# Recognition of a Helical Face on a GntR-Type Regulator by a Small Helical Protein

The target was a protein from a Chloroflexota bacterium, annotated as carrying a GntR-type helix-turn-helix domain; the sequence used may be one domain of it. GntR-type proteins are typically bacterial transcription regulators that bind DNA.

Target sequence: MDNAIAENAINNLLAAPTQRTLSDYVADQLRQAILSDRIKPGQRLVEQELAESMQTSRGPVRDALKMLENEGLVLRQPHRGAIVAELKSEDVIEIYTLREALENLAIRFAIRNATREQVDELGRIVQAMEQLAQRDYDQLDATDLDMEFHYTLCKISGHKRLLTAWVAMSAQIRLVLLKHRLWNPKDHRERSVAWHARIVDSLRQGDVDQAQKELHVHMAASKEWIHDAVEY

The binder was a minibinder of 79 residues, built mostly from helices.

Starting binder sequence: MDEFERMGFPPEDRAILRRFKKAYRRVGFLKAFSSDEEAKARAEAELDEAIRAAEEYDREAVSEYLAEYLRDWERKRGR

The predicted pose of the binder on its target:
């Protein structure tokens, strides 16, 4: 066995179980703090201060900030740290319009490719949303289910490059969804389950046009929020 | 046709509701995504004016619609 393949295979075998757990942990903590508004837009994240606060070295913190930058949640600064990303209305519009374009394509491919059982996965997520709405209404949990629905839609489409593109922007999608839910509580409490259920019903009927129309209605509430915010 | 028209609110109610909703959404957007403190302060002042207008208007249907938003706003400003 030549060592050429041993480089990749052995490294996977010898290193993978322990991986970069510390940098992943730091990134997860910072991501949750940004999403929950404990760390605010425009706030500086200083590597040394984060390292001291989290009782780690600067290396894992730097790696975590790089991960968050790739996700669009921070802008890294030369030398030290990062600044939490600010989004202008134009940025949010681009996120939603690109997301809608990807998910419209996912609908077309899912109707061709997805099995009944795969569409039923979306239905189970809607049922989980309904059950959550009947209990303590935690917007973080509701946002996670919302993200799971749209991820699963892209996954069952069978379009691998589409899924990769959606995943690459998913942190910003999640951020915008959570903030929209936090500032539009009545819309989401009363209408979110129905919005997603109608998409599933349209997929079950094999009706591309209706499913895409329901997706557009689903996105329109967010677009109204953006338009109102911009025109000051 | 916006949500208030679809819900059957009369024109006078809709004016109050639209003013509130626009102000509330502007505050929410700026707090969620911006570090511009002057813009946030102006937006909050506009929201306070819209709340005052709704209270002075004092119509039950309007107050009922706004109740969840006002509780949410009080929570968010730490009151």
């Amino acid at each position: 066995m030549d060592n050429a393949i041993a480089e990749n295979a052995i490294n996977n075998l010898l290193a993978a179980p322990t991986q970069r757990t510390l940098s992943d942990y730091v990134a997860d903590q910072l991501r949750q703090a940004i999403l929950s508004d404990r760390i605010k837009p425009g706030q500086r994240l200083v590597e040394q201060e984060l390292a001291e606060s989290m009782q780690t070295s600067r290396g894992p913190v730097r790696d975590a900030l790089k991960m968050l930058e790739n996700e669009g949640l921070v802008l890294r600064q030369p030398h030290r740290g990062a600044i939490v990303a600010e989004l202008k209305s134009e940025d949010v519009i681009e996120i939603y319009t690109l997301r809608e374009a990807l998910e419209n394509l996912a609908i077309r491919f899912a109707i061709r490719n997805a099995t009944r059982e795969q569409v039923d996965e979306l239905g189970r997520i809607v049922q989980a949303m309904e059950q959550l709405a009947q209990r303590d209404y935690d917007q973080l949990d509701a946002t996670d289910l919302d993200m799971e629905f749209h991820y699963t839609l892209c996954k069952i489409s069978g379009h691998k490059r589409l899924l990769t593109a959606w995943v690459a922007m998913s942190a910003q999608i999640r951020l915008v969804l959570l903030k929209h839910r936090l500032w539009n509580p009545k819309d989401h409490r009363e209408r979110s389950v129905a919005w997603h259920a109608r998409i599933v019903d349209s997929l079950r009927q094999g009706d591309v046009d209706q499913a895409q129309k329901e997706l557009h209605v689903h996105m329109a509430a967010s677009k109204e929020w953006i338009h109102d915010a911009v025109e000051y | 046709m916006d949500e208030f028209e679809r819900m059957g609110f009369p024109p006078e109610d809709r004016a109050i509701l639209r003013r509130f909703k626009k102000a509330y959404r502007r505050v929410g957007f700026l707090k969620a995504f911006s570090s511009d403190e002057e813009a946030k302060a102006r937006a909050e002042a506009e929201l306070d004016e819209a709340i005052r207008a709704a209270e002075e208007y004092d119509r039950e249907a309007v107050s009922e619609y706004l109740a969840e938003y006002l509780r949410d706003w009080e929570r968010k400003r730490g009151r």

The site combined greasy and charged surface. Target residues Leu87, Val92, Leu175, Val176, Trp225 and Ala229 offered an apolar area, and target Trp183 formed a second aromatic platform. Around them stood charged groups: Glu86, Lys179, Lys186, Asp187, Arg189, Asp228 and Glu231. The binder met this surface mainly with its second and fourth helices. Binder Phe33 reached into the apolar area, while binder Tyr24, Val27 and Trp73 lay against Trp183.

Structures and outcomes alike were computed, not measured: each variant was judged by the interface in its predicted structure. Each was compared with the parent sequence, the best design so far, which at first was the starting binder.

## 1. Phe29Val + Glu46Arg

Phe29, on the binder's second helix, touched target Lys88, Ser89, Val92, Trp225 and Ala229. Glu46, on the third helix, had no steady target contact. With both substitutions, the variant suffered a large predicted loss, and the parent sequence was kept. The model could not place this variant on the target with confidence, so no new contacts could be read. Valine offers less apolar surface than phenylalanine, which may have mattered in this particular background.

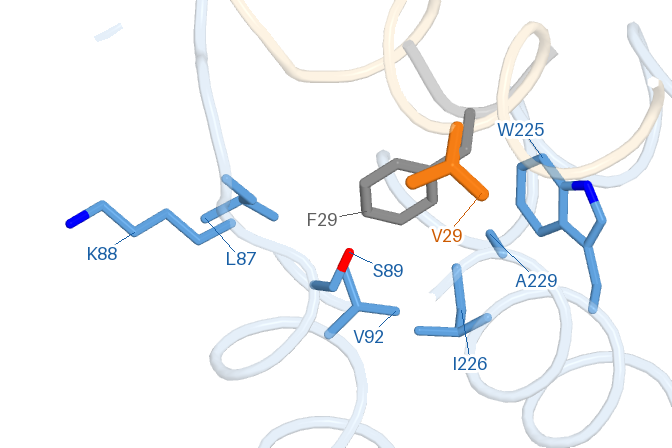
Binder Phe29Val, with the old side chain in gray, the new one in orange and target residues including Ser89, Val92, Trp225 and Ala229 in blue. Throughout, dashed lines are the polar contacts of just the one model drawn; only those that persist from model to model count as bonds in the text.

## 2. Glu68Arg + Lys76Glu

Both substitutions fell on the binder's fourth helix, and both reversed a charge. Glu68 had formed a salt bridge with target Arg189. Lys76 had rested on target Trp183, its side chain hydrogen-bonding to the backbone of Leu182. A large predicted loss followed, leaving the parent sequence unchanged. Again the docked position was too uncertain to give contacts. A likely contributor was charge: arginine at position 68 would have faced target Arg189 with a like charge.

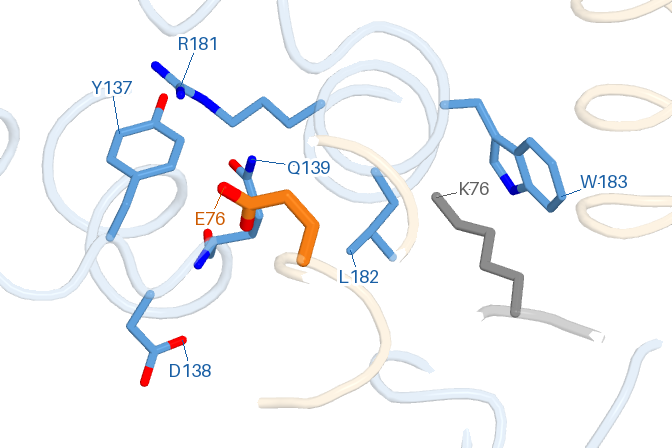
Binder Lys76Glu laid onto the earlier design's pose, near target Arg181, Leu182 and Trp183.

## 3. Phe29Met + Phe33Ala

Here two aromatic residues of the second helix were replaced. Phe29 had the contacts described above. Phe33 lay among target Leu87, Val92, Leu175, Val176, Lys179 and Trp225, and its backbone was hydrogen-bonded to that of Leu87. The predicted loss was large, so neither substitution was carried forward. No reliable placement emerged. Alanine at position 33 would have removed most of the side chain facing the apolar area, a plausible reason, though the pair was not separated.

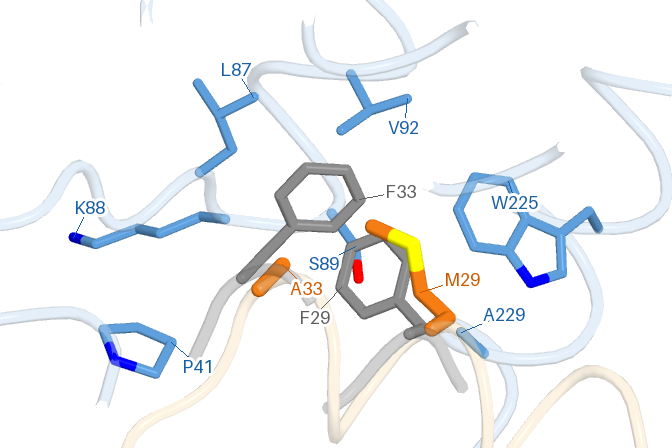
Binder Phe29Met and Phe33Ala, with target Leu87, Val92, Trp225 and Ala229 among the residues drawn.

## 4. Arg19Leu + Arg25Ala + Phe29Val + Glu46Arg

This variant returned to valine at 29 and arginine at 46, adding two changes on the second helix. Arg19 had no steady target contact. Arg25 was well engaged: it formed salt bridges with target Asp187 and Asp228, lay against Trp225 and Asp228, and made a hydrogen bond from its backbone to Trp225. The result was a clear predicted gain, and all four substitutions entered the parent sequence.

Ala25 now touched Asp228 and Ala229, Val29 touched Trp225, Ile226 and Ala229, and neighboring Arg26 gained a contact with Ala229. Since Phe29Val + Glu46Arg had fared badly without them, the other two changes together made the difference. The contacts did not show which of the two mattered, or why losing Arg25's salt bridges was tolerated.

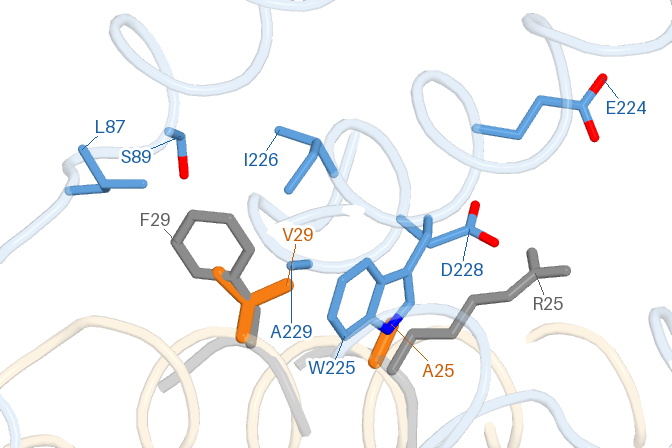
Binder Phe29Val and Arg25Ala beside target Trp225, Ile226, Asp228 and Ala229.

## 5. Glu68Asp + Lys76Asn

Both substitutions shortened a side chain on the fourth helix. In the current parent sequence, Glu68 touched target Lys186, while Lys76 lay on Trp183 and its side chain hydrogen-bonded to the backbone of Leu182. The prediction fell sharply, and the parent sequence stood.

This time the complex could be read. Asp68 formed a salt bridge with Lys186, and Asn76 still touched Trp183 but lacked the hydrogen bond to Leu182. Binder Tyr65 and Tyr69 both lost their contacts with Lys186. These modest changes did not fully explain so large a loss.

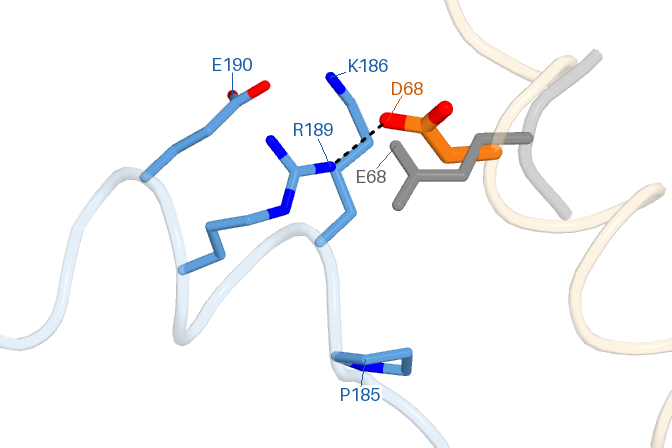
Binder Glu68Asp with target Pro185, Lys186, Arg189 and Glu190.

## 6. Asp72Val + Arg75Lys

Asp72, on the fourth helix, made only slight contact with target Leu182 and Pro185; Arg75 had no steady contact. The variant showed a clear predicted gain, and both substitutions were retained.

Val72 lay against Trp183 and Pro185, and Tyr24's side chain gained a hydrogen bond to the backbone of Trp183. Lys75 still had no steady contact. An apolar valine probably suited Trp183 and Pro185 better than a charged aspartate. Tyr65 and Tyr69 lost their contacts with Lys186, and Lys76 its hydrogen bond to Leu182. The same losses had accompanied the previous variant, so they could not by themselves have decided its fate.

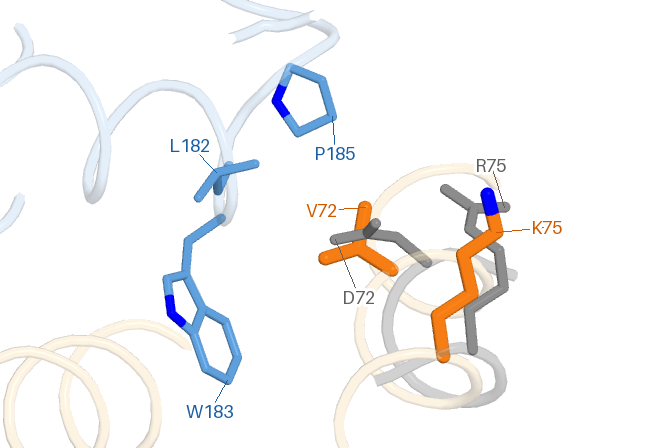
Binder Asp72Val and Arg75Lys near target Leu182, Trp183 and Pro185.

## 7. Tyr24Leu + Phe33Met

Tyr24 lay against target Trp183, with its side chain hydrogen-bonded to that residue's backbone. Phe33 still occupied the apolar area and kept its backbone hydrogen bond to Leu87. Replacing both aromatic rings with flexible apolar chains brought a large predicted loss; the parent sequence was unchanged. The model gave no trustworthy arrangement of the complex. Leucine has no hydroxyl group, so it could not have replaced tyrosine's hydrogen bond, one possible reason for the decline.

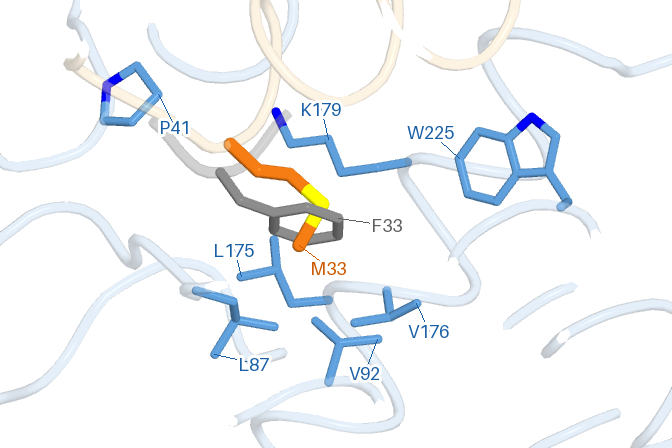
Binder Phe33Met with target Leu87, Val92, Leu175, Val176 and Trp225.

## 8. Lys21Asn + Tyr24Glu + Glu68Leu + Trp73Tyr

Four substitutions were spread over the second and fourth helices. Lys21 just reached target Asp228. Tyr24 and Trp73 both lay on Trp183, Tyr24 with its hydrogen bond as well. Glu68 touched Lys186 and paired with Arg189. Together the changes produced a large predicted loss, and none was adopted. No dependable contacts remained to inspect. Glutamate at position 24 would have put charge where an aromatic ring had met Trp183, which may have contributed, but the four effects could not be separated.

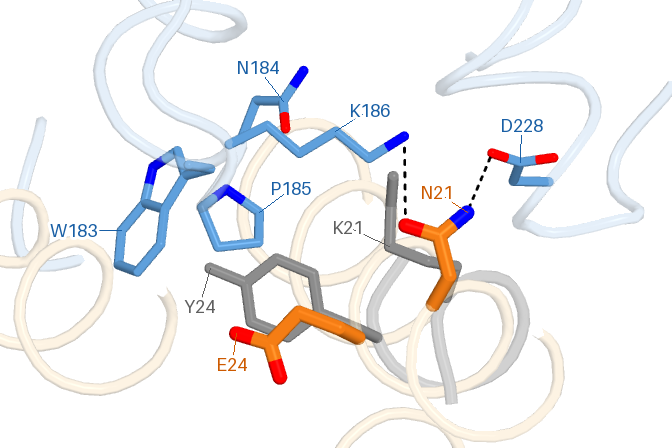
Binder Tyr24Glu and Lys21Asn around target Trp183, Asn184, Lys186 and Asp228.

## 9. Leu19Phe + Val27Leu + Phe33Met + Glu68Tyr

Leu19 now touched target Tyr232, and Val27 touched Trp183. Phe33 and Glu68 had the roles already described, in the apolar area and beside Arg189. The combined variant was predicted to be far worse, so the parent sequence held. Its position on the target was again unresolved. Tyrosine at position 68 is normally uncharged and could not have kept glutamate's salt bridge to Arg189, a reasonable partial explanation.

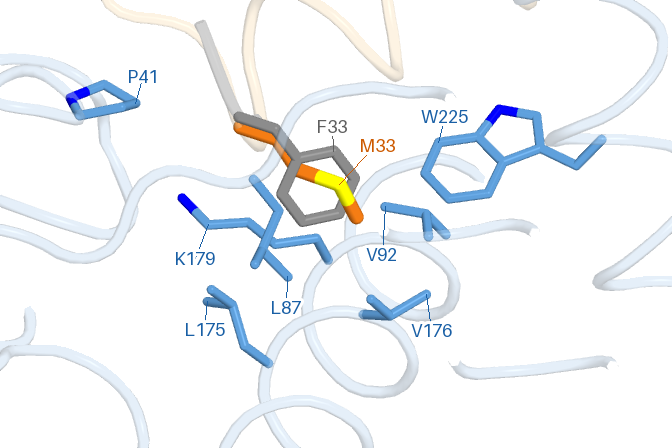
Binder Phe33Met, from the four-substitution variant, with target Pro41, Leu87, Val92, Lys179 and Trp225.

## 10. Arg26Tyr + Phe33Arg + Tyr69Pro + Lys76Phe

Arg26 touched target Ala229 and Tyr232. Phe33 filled its usual place, Tyr69 hydrogen-bonded to Asp187, and Lys76 lay on Trp183. The four substitutions together led to a large predicted loss and went no further. The model again failed to settle on a binding arrangement. Arginine at position 33 would have brought a positive charge into a largely apolar area that also held target Lys179, a likely burden.

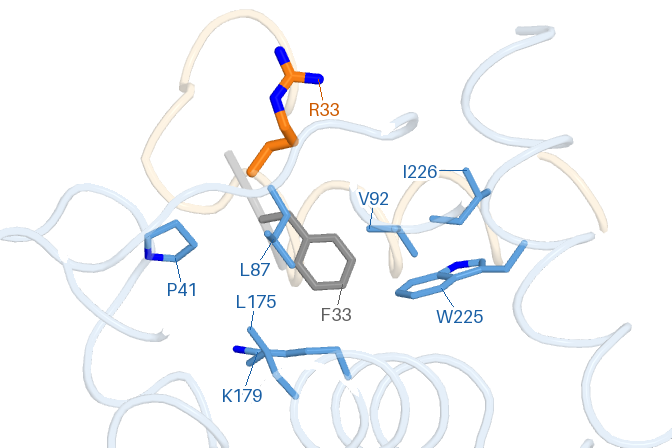
Binder Phe33Arg laid onto the earlier design's pose, with target Leu87, Val92, Leu175, Lys179 and Trp225.

## 11. Ala25Thr + Ser35Asp

Ala25 sat against target Trp225, Asp228 and Ala229. Ser35, in the loop after the second helix, hydrogen-bonded to Glu86 through both its backbone and its side chain. Though small in size, these substitutions brought a large predicted loss, and the parent sequence remained in place. No confident contacts could be assigned. Aspartate at position 35 would have set a negative charge beside target Glu86, where repulsion was a likely problem.

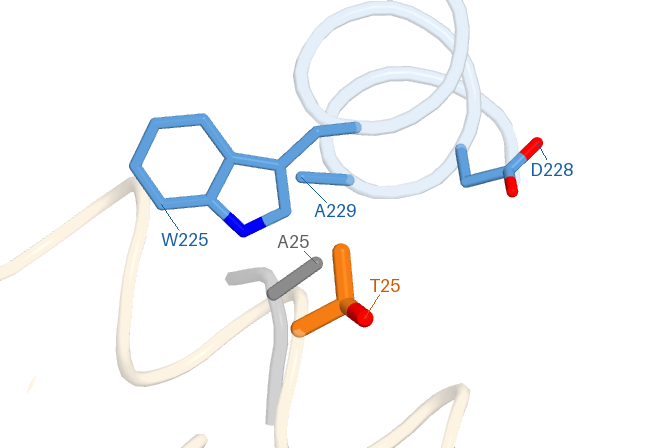
Binder Ala25Thr against target Trp225, Asp228 and Ala229.

## 12. Lys22Ser + Val29Trp

Lys22 touched target Asp228 and Tyr232 and formed a salt bridge with Glu231. Val29 lay against Trp225, Ile226 and Ala229. The variant was predicted to be much weaker, and the parent sequence was retained.

Trp29 touched Ser89, Val92, Ile226 and Ala229, but no longer Trp225. Ser22 made only a slight contact with Asp228, and Phe33 lost its contact with Val92. The uncharged serine could not replace lysine's salt bridge to Glu231, which probably contributed to the loss.

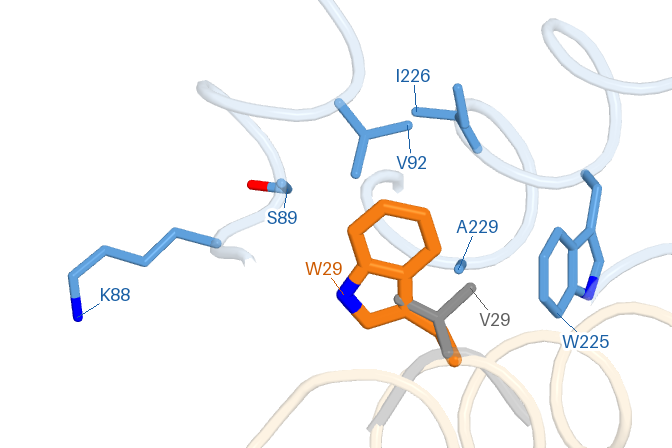
Binder Val29Trp among target Ser89, Val92, Trp225, Ile226 and Ala229.

## 13. Arg42Glu + Lys76Asn

Arg42, on the third helix, had no steady target contact. Lys76 lay on target Trp183, without the hydrogen bond to Leu182 it had made earlier. The variant earned a clear predicted gain, and both substitutions joined the parent sequence.

Glu42 remained without a steady contact, and Asn76 still touched Trp183. The contacts therefore did not explain the improvement. They did show that asparagine at position 76 was acceptable here, although it had appeared earlier in a losing pair with Glu68Asp.

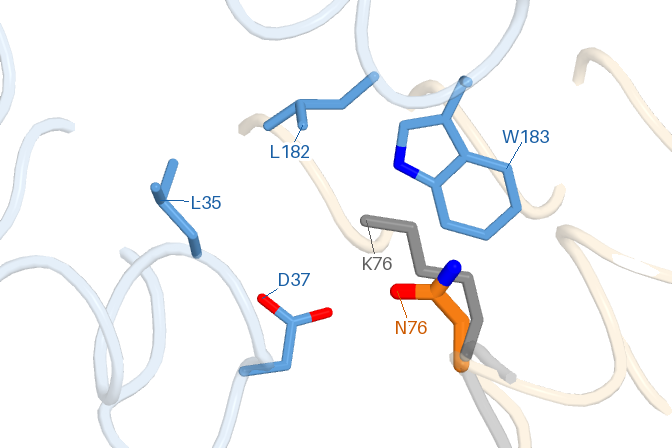
Binder Lys76Asn near target Leu35, Asp37, Leu182 and Trp183.

## 14. Lys21Glu + Glu68Pro

Lys21 made a slight contact with target Asp228. Glu68 touched Pro185 and Lys186 and formed its salt bridge with Arg189. This pair caused a large predicted loss, so the parent sequence carried on unaltered.

Pro68 kept only the contact with Pro185, and Glu21 sat near the like-charged Asp228. Tyr69 exchanged its hydrogen bond to Asp187 for contact with Pro185, while Ala25 lost Trp225. Loss of the charged pairing at Arg189 was a probable factor.

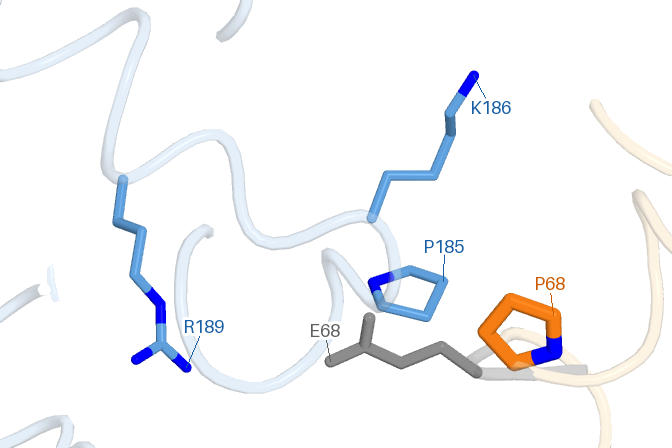
Binder Glu68Pro beside target Pro185, Lys186 and Arg189.

## 15. Ala25Glu + Val29Thr + Ser34Asp + Asn76Gly

Ala25 and Val29 shared the surface around target Trp225 and Ala229, with Ala25 also touching Asp228. Ser34 made slight contact with Pro41 and Glu86, and Asn76 lay on Trp183. The four changes gave a large predicted loss, and all were set aside. No binding position was predicted with confidence. Glutamate at 25 and aspartate at 34 would each have added negative charge near an acidic target residue, a likely source of repulsion.

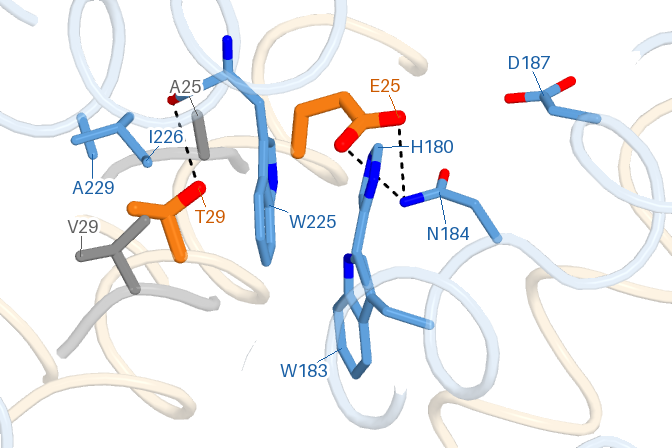
Binder Ala25Glu and Val29Thr with target Trp183, Asp187, Trp225, Ile226 and Ala229.

## 16. Ala25Val + Asn76Leu

These substitutions enlarged one apolar side chain and replaced a polar one with an apolar one. Ala25 still touched target Trp225, Asp228 and Ala229; Asn76 touched Trp183. Again the predicted loss was large, and the parent sequence was preserved. The complex could not be placed reliably, and the earlier contacts offered no firm reason why two apolar residues should have fared so poorly there.

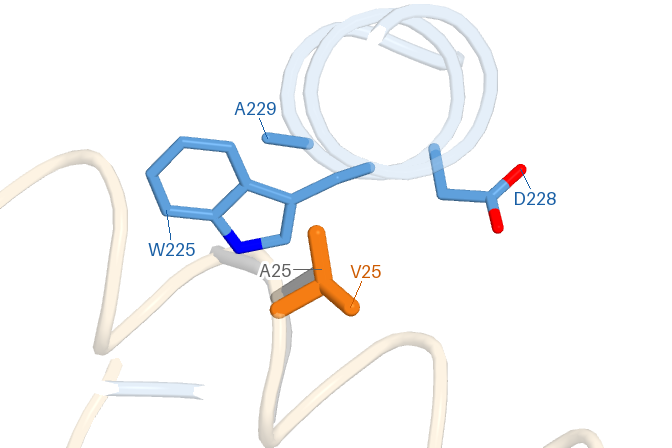
Binder Ala25Val facing target Trp225, Asp228 and Ala229.

## 17. Ala25Tyr + Lys31Val

Ala25 had the same three target neighbors as before, and Lys31 lay against Trp183. The pair brought a large predicted loss and was not adopted.

Tyr25 still touched Trp225, Asp228 and Ala229, while Val31 touched Asp37 as well as Trp183. Lys22, however, lost both its contact with Asp228 and its salt bridge to Glu231. The much larger tyrosine may have disturbed this neighboring charged contact.

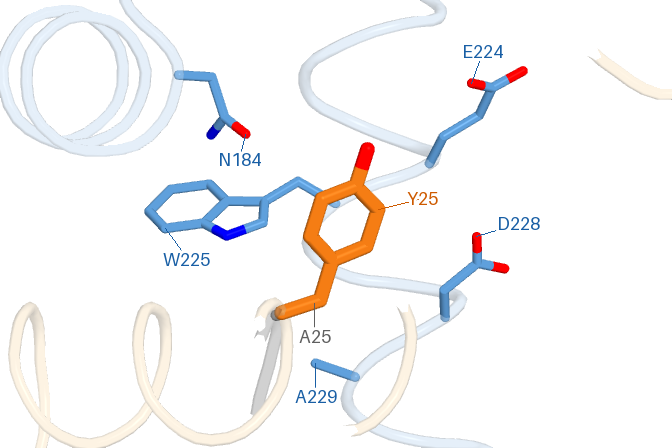
Binder Ala25Tyr with target Asn184, Trp225, Asp228 and Ala229.

## The best sequence

The best design was the parent sequence established by Arg42Glu + Lys76Asn. It also carried Arg19Leu, Arg25Ala, Phe29Val, Glu46Arg, Asp72Val and Arg75Lys, and was predicted to be far better than the starting binder.

Final binder sequence: MDEFERMGFPPEDRAILRLFKKAYARVGVLKAFSSDEEAKAEAEARLDEAIRAAEEYDREAVSEYLAEYLRVWEKNRGR

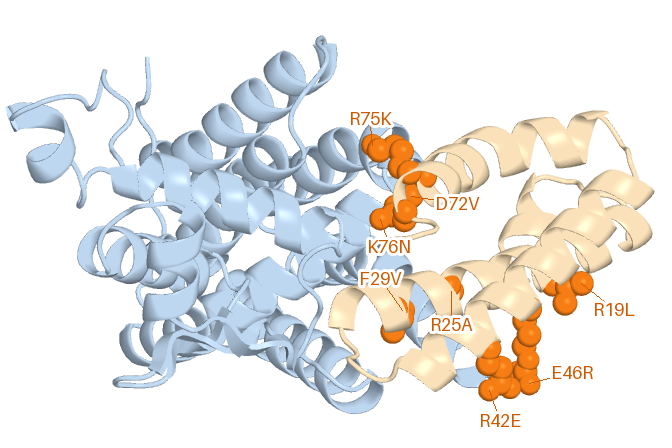
The whole final complex, with the target in pale blue, the binder in pale orange and the side chains that differ from the start as orange spheres.

## What this target wanted from a binder

The predictions favored an aromatic residue at binder position 33, facing target Leu87, Val92, Leu175, Val176 and Trp225. Alanine, methionine and arginine there all appeared in losing variants, though never alone. Beside it, small alanine at 25 and valine at 29 suited the surface around Trp225 and Ala229. Threonine, valine, glutamate and tyrosine at 25 all accompanied losses, as did methionine, threonine and tryptophan at 29. Valine at 29 had itself failed before positions 19 and 25 changed, so these positions were best considered together.

Against target Trp183, the predictions favored tyrosine at 24, tryptophan at 73 and apolar valine at 72. Asparagine served at 76, but its advantage over lysine was not isolated from Arg42Glu.

Charge needed matching. Lysine at 22 suited target Glu231 and Asp228, and glutamate at 68 suited Arg189 and Lys186. Arginine, aspartate, leucine, tyrosine and proline at 68 all fell in losing combinations. Serine at 35 suited Glu86.

The predictions advised against added negative charge near Glu86 or Asp228, positive charge in the apolar area around position 33, and loss of the glutamate facing Arg189. Because every variant combined substitutions, these remained preferences supported by patterns, not proven effects of single residues.